# Reading a nanobody interface with a toprim domain protein

The starting design is a 118-residue nanobody modelled against a toprim domain-containing protein from Erysipelotrichales.

Target sequence: MKNNNSRTLHVFESTIDLLSYLTLEKRKDSIFHRDNYLSIDGATLIGKSITNSTLPVALDHFLNKNDIRTIKLHLDNDRAGKDTTKIIYHHLHEQYEIQDCSPKKYKDVNEQLVKTDVKNHQIRIQ

Starting nanobody: QVQLVETGGGLVQPGGSLKLSCAASGSISDFHSTGWYRQAPGKQRELVATMRRGRPPYSEDSVKGRFTISRDNAKNTVYLQMNSLKPEDTAVYYCNAWAASGTAEDYWGQGTQVTVSS

Predicted complex (target, then binder):
């Protein structure tokens, strides 16, 4: 998803996490799709050294085609997601403002949505 | 604080060329991004081309191969060379610039009209 009126990019590990995030944001605010949104469709572990790592191809291509200032990372709260966050920070922190927005209490954004829905449904039944 | 002034617009026939200039009142070497946007009547403003620090120049697919962005830091000027102009390129063209993180301020010119008509 692209919005030429925004310099903010949200990055997700999967399309499901991206769509889950947009659902959670719509609940807070009736206006969603205000920024740019990208799924990188996977995560990368740091192998021998972070200096040998490469930026995810989808992210690099998006940044080449779009005028971005701030990158908000919503990667999974696991080893691969944390490593991918470190890789992105290593390559981009001098050119972009990088914010780690990964879920704190949940494995990923989709789990956050699902568990929030179950809680809200239980409240309404009572 | 920084002013951007676009020049070089006008009326041109299809297939013609124009070169837009955007003169800045301050140093453009301090900007992370300098670029050109356009807005046709009744449409939203759209990115045309941009130069960002550390990235290759970019042009949108609709103008790729026809429009080229460049800059001259000594003259504090950003250019848009427009070749093989088409009626659908008719719009007001705006220069834009913004600095790296730590400032939220975008700078916009007031625009220059480009009209492509026979």

All structures and binding effects described here are computed, not measured. Numbering runs sequentially along each chain and follows no antibody scheme.

The nanobody's CDR2 lies against a target helix: R52 hydrogen-bonds to the backbone of target L63, N64 and N66, R55 forms a salt bridge with target D60, and Y58 rests on target K65. In CDR3, W98 packs against target R7, I68 and R69, while D106 pairs with both of those arginines. CDR1 reaches target Q95 and D67.

Every substitution is in the nanobody, and each candidate is compared with the parent sequence, the best design up to that point.

## 1. What does Y58L do in CDR2?

Prediction: The candidate is predicted to bind far better and becomes the parent sequence. Tyrosine packs only on target K65, whereas leucine also lies against N66 and D67, suggesting that a compact, branched side chain fits the end of this helix. Elsewhere, nanobody H32 gains a hydrogen bond to the target E94 backbone, and S33 loses its bond to target D67.

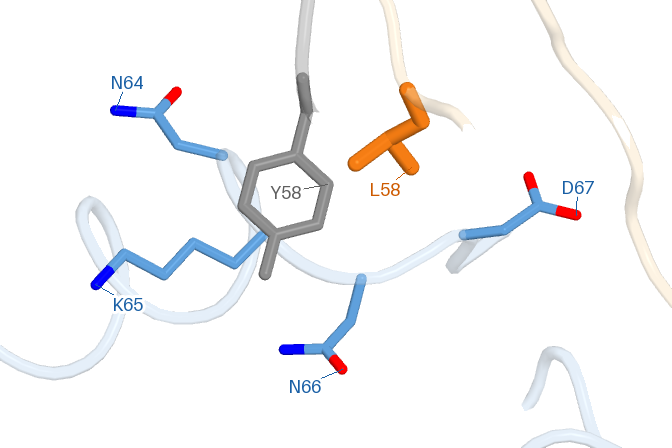
Y58L beside target N64, K65, N66 and D67, with the old side chain gray, the new one orange and target residues blue. In every panel, a dashed line is a polar contact in that particular model; the text goes by what most predictions agree on, which may be fewer bonds.

## 2. How does G54Y in CDR2 affect binding?

Prediction: It is expected to help and is carried forward. Glycine has no lasting target contact, but tyrosine packs on target Q95. The ring's broad surface probably outweighs the contacts that nanobody W98 and A100 give up in that area.

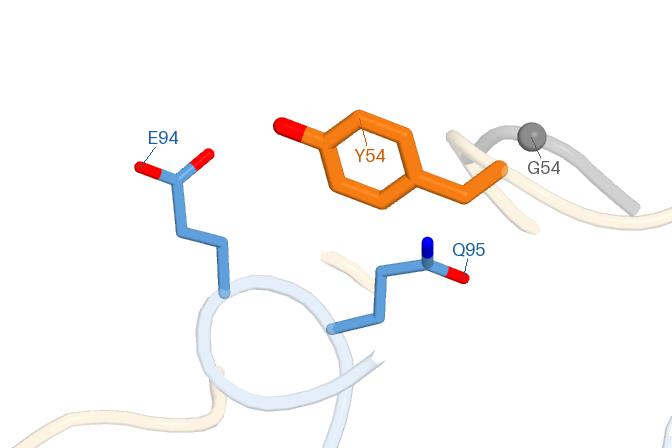
G54Y with target E94 and Q95.

## 3. What follows from A104V in CDR3?

Prediction: Predicted affinity is higher, so V104 joins the parent sequence. Alanine only grazes target E97, while valine packs on both E97 and R69, plausibly against the carbon stretches of these charged side chains. Nanobody N96 also shifts its hydrogen bond from target R69 to R7.

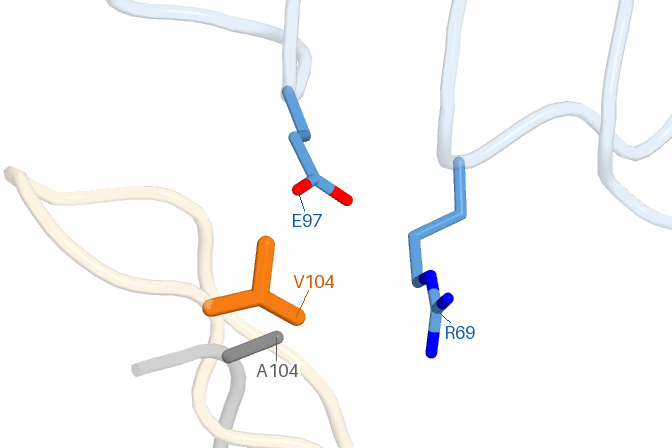
A104V with target R69 and E97.

## 4. Does S101R in CDR3 make a difference?

Prediction: Predicted affinity is about the same, and the parent sequence keeps serine. Neither residue holds a contact with the target, so the added charge appears to find no partner.

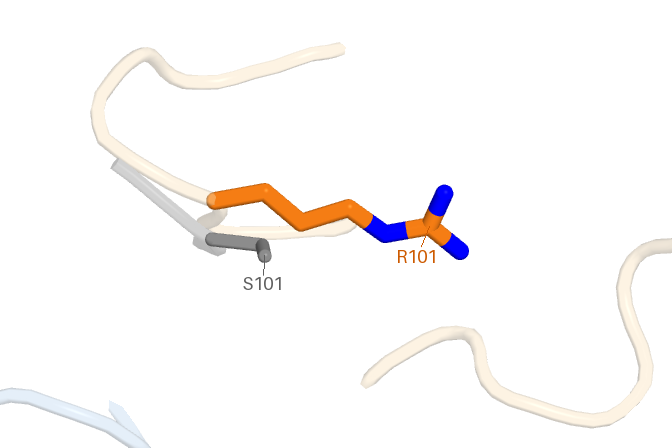
S101R, with no target residue near enough to draw.

## 5. How does L58F fare in CDR2?

Prediction: It is expected to hurt greatly and is dropped. Phenylalanine keeps target K65 but loses leucine's packing on N66 and D67, and nanobody H32 lets go of target E94 and Q95. Being hydrophobic is apparently not enough here; shape seems to matter too.

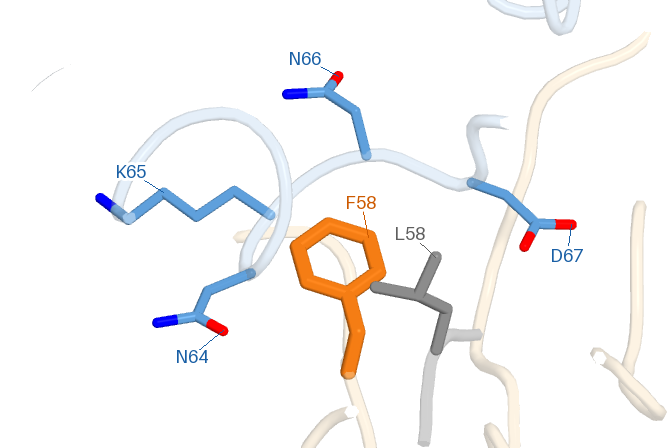
L58F with target N64, K65, N66 and D67.

## 6. What happens with L58Y, the starting residue at this position?

Prediction: The candidate is predicted to bind far worse, and leucine stays. Tyrosine packs on target K65 and hydrogen-bonds to its backbone, yet gives up N66 and D67. As with phenylalanine, the ring seems to fit poorly, and the extra bond does not compensate.

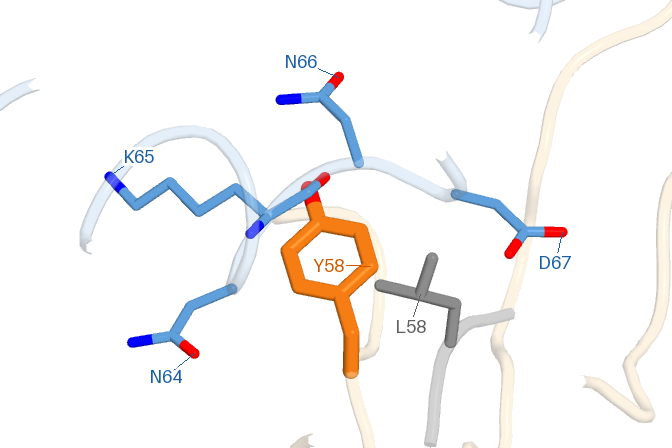
L58Y with target N64, K65, N66 and D67.

## 7. What is the effect of R52I in CDR2?

Prediction: The substitution is predicted to destabilize the complex severely and is set aside. Arginine donates hydrogen bonds to the backbone of target L63, N64 and N66, where a helix ends and carbonyl oxygens are typically exposed. Isoleucine's side chain cannot donate any and only packs on target D67.

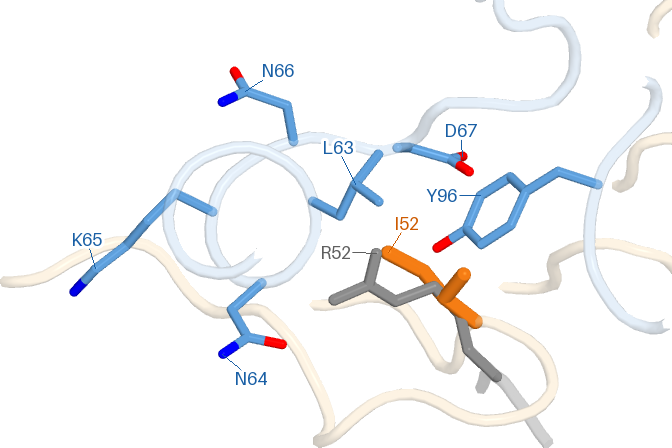
R52I with target L63 through D67 and Y96.

## 8. What do Y54G and L58Y do together in CDR2?

Prediction: Predicted affinity is far lower, and neither is kept. The parent's Y54 packs on target Q95, and its L58 on K65, N66 and D67. This candidate cannot be placed reliably on the target, so its contacts are unknown. L58Y is already costly alone, and the share due to Y54G is unclear.

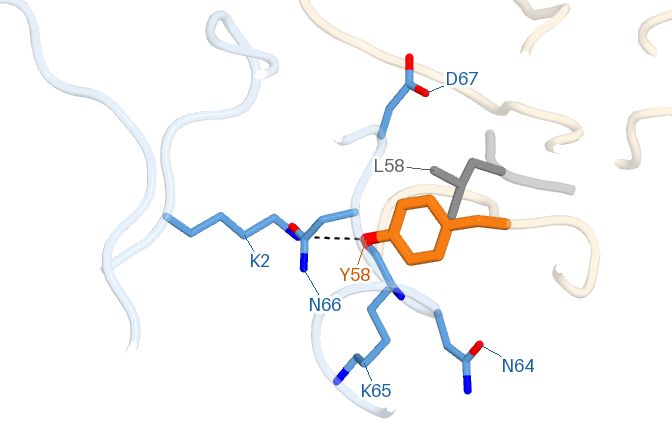
The L58Y substitution of this pair, with target K2, N64, K65, N66 and D67.

## 9. How does the complex respond to L58R in CDR2?

Prediction: The candidate is predicted to bind far worse, leaving the parent sequence unchanged. No dependable binding geometry emerges, so any explanation is tentative. A long, positive side chain may be a poor replacement for leucine's close packing, particularly beside the positive target K65.

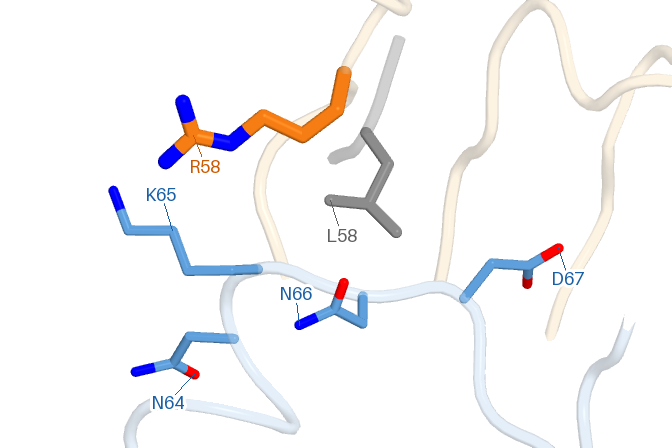
L58R laid onto the parent's pose, with target N64, K65, N66 and D67.

## 10. What does V104Y do in CDR3?

Prediction: It is expected to hurt, so valine remains. Valine sits against target R69 and E97, but tyrosine settles on no target residue. The ring may be too bulky for that spot.

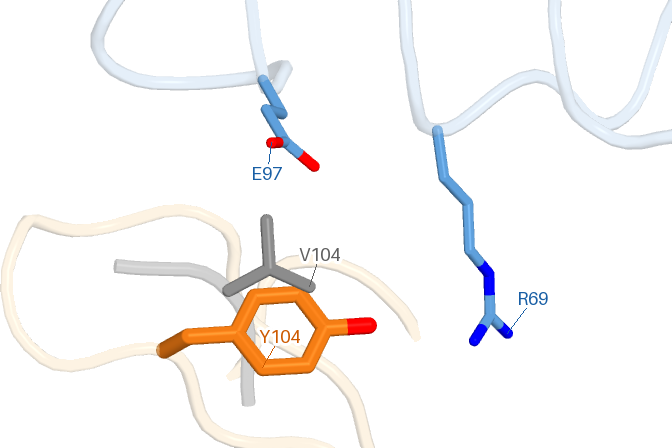
V104Y with target R69 and E97.

## 11. What comes of combining A99T and A100I in CDR3?

Prediction: The pair is predicted to stabilize the complex, and both enter the parent sequence. Position 99 stays clear of the target before and after, while position 100 packs on target Y96 in both designs. Isoleucine may cover more of that ring, or threonine may influence the loop's shape, but neither can be credited alone.

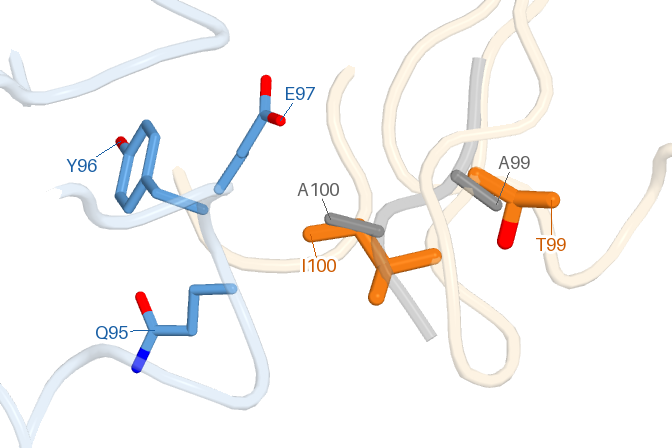
A99T and A100I with target Q95, Y96 and E97.

## 12. How does R52K in CDR2 compare?

Prediction: Predicted affinity is far lower, and arginine is retained. Lysine forms a salt bridge with target D67 but loses the backbone bonds to L63, N64 and N66. Together with R52I, this suggests that the site needs arginine's broad, hydrogen-bonding guanidinium group, beyond positive charge alone.

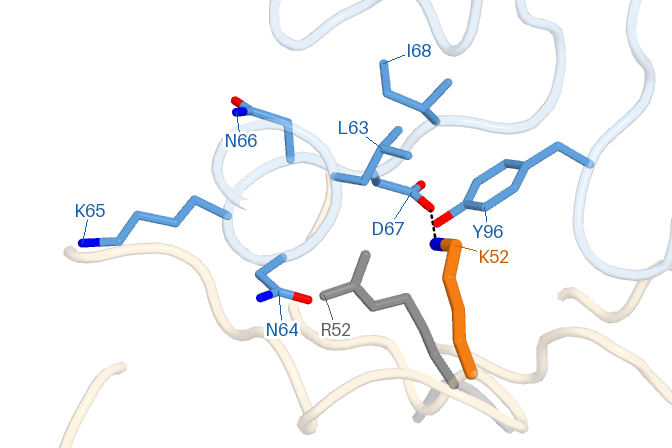
R52K with target L63 through I68 and Y96.

## 13. What does R55N change in CDR2?

Prediction: It is expected to hurt badly and is not adopted. Arginine pairs with target D60, bonds to its backbone, packs along L63 and N64, and hydrogen-bonds to N64 and Y96. Asparagine keeps only the bond to Y96, probably lacking both the reach and the charge for the rest.

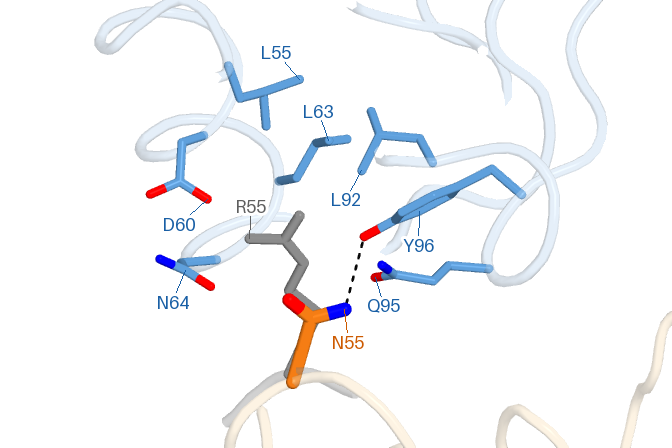
R55N among target residues including D60, L63, N64 and Y96.

## 14. Does I100V in CDR3 matter?

Prediction: The candidate is predicted to bind about as well as the parent sequence, which keeps isoleucine. Both residues pack on target Y96, so isoleucine's extra carbon seems to add little.

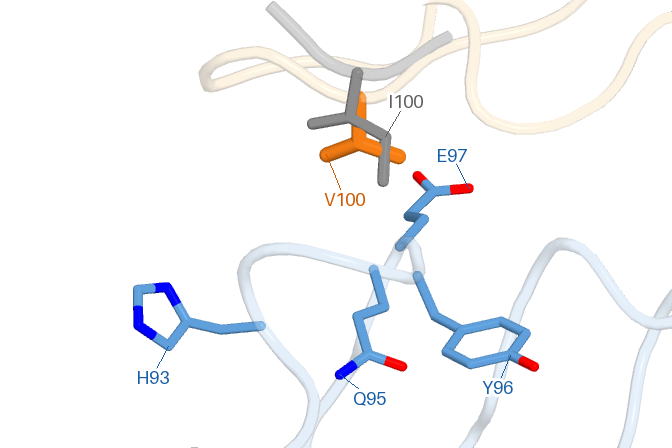
I100V with target H93, Q95, Y96 and E97.

## 15. How does V104Q fare in CDR3?

Prediction: The substitution is predicted to destabilize the complex and is left out. Glutamine merely brushes target R69 and loses valine's contact with E97. Nanobody W98 gains packing on target R7 and I68, apparently too little to offset the loss of a short, nonpolar side chain.

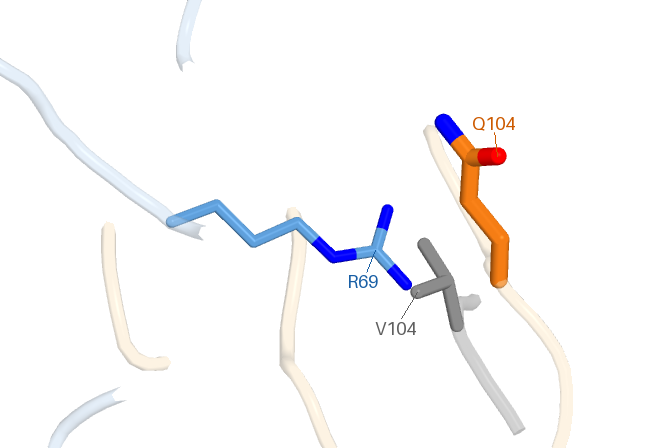
V104Q with target R69, the parent laid onto the candidate's pose.

## 16. What is the effect of Y54F in CDR2?

Prediction: Predicted affinity is essentially unchanged, and tyrosine stays. Either ring packs on target Q95, which suggests that the hydroxyl contributes little.

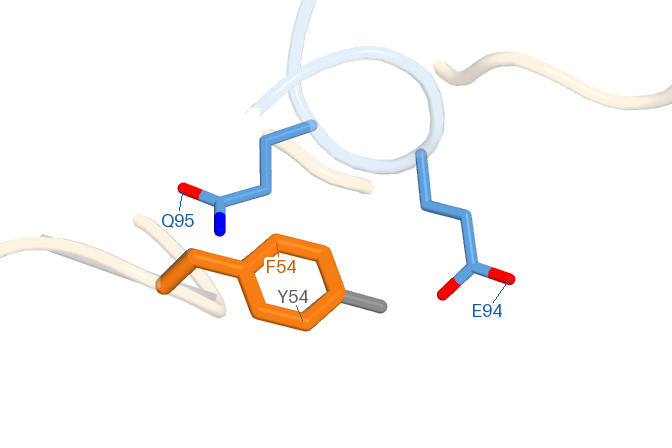
Y54F with target E94 and Q95.

## The resulting design and what the target favors

The best design overall is candidate 11, carrying G54Y, Y58L, A99T, A100I and A104V. It is predicted to bind far better than the start, with a confidently modelled interface.

Final nanobody: QVQLVETGGGLVQPGGSLKLSCAASGSISDFHSTGWYRQAPGKQRELVATMRRYRPPLSEDSVKGRFTISRDNAKNTVYLQMNSLKPEDTAVYYCNAWTISGTVEDYWGQGTQVTVSS

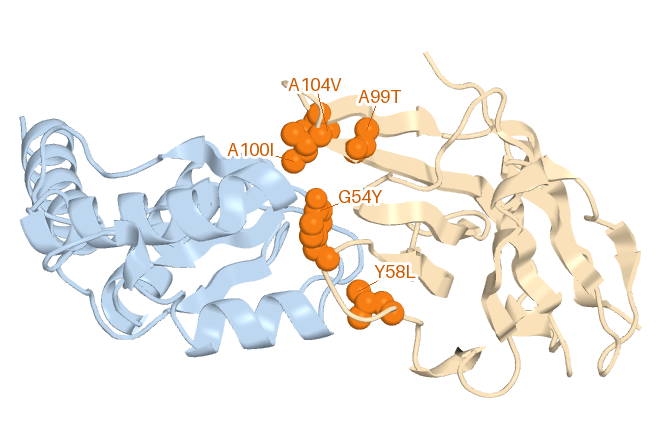
The final complex, with the target pale blue, the nanobody pale orange and side chains that differ from the start as orange spheres.

The predictions favor a CDR2 anchored by R52, bonding to the target backbone at L63, N64 and N66, and R55, reaching target D60, N64 and Y96. They also favor leucine at nanobody position 58 against target K65 through D67, and tyrosine or phenylalanine at 54 against target Q95.

In CDR3, they favor valine at 104 against target R69 and E97. Isoleucine and valine serve about equally at 100, on target Y96, with threonine at 99 in both cases. Nanobody H32, W98 and D106 also contact the target, the last through salt bridges with R7 and R69, but no substitution tests them.

The changes to avoid, by these predictions, are aromatic rings or arginine at 58, isoleucine or even lysine at 52, asparagine at 55, and tyrosine or glutamine at 104. Added charge at 101, which makes no steady target contact, brings no predicted gain.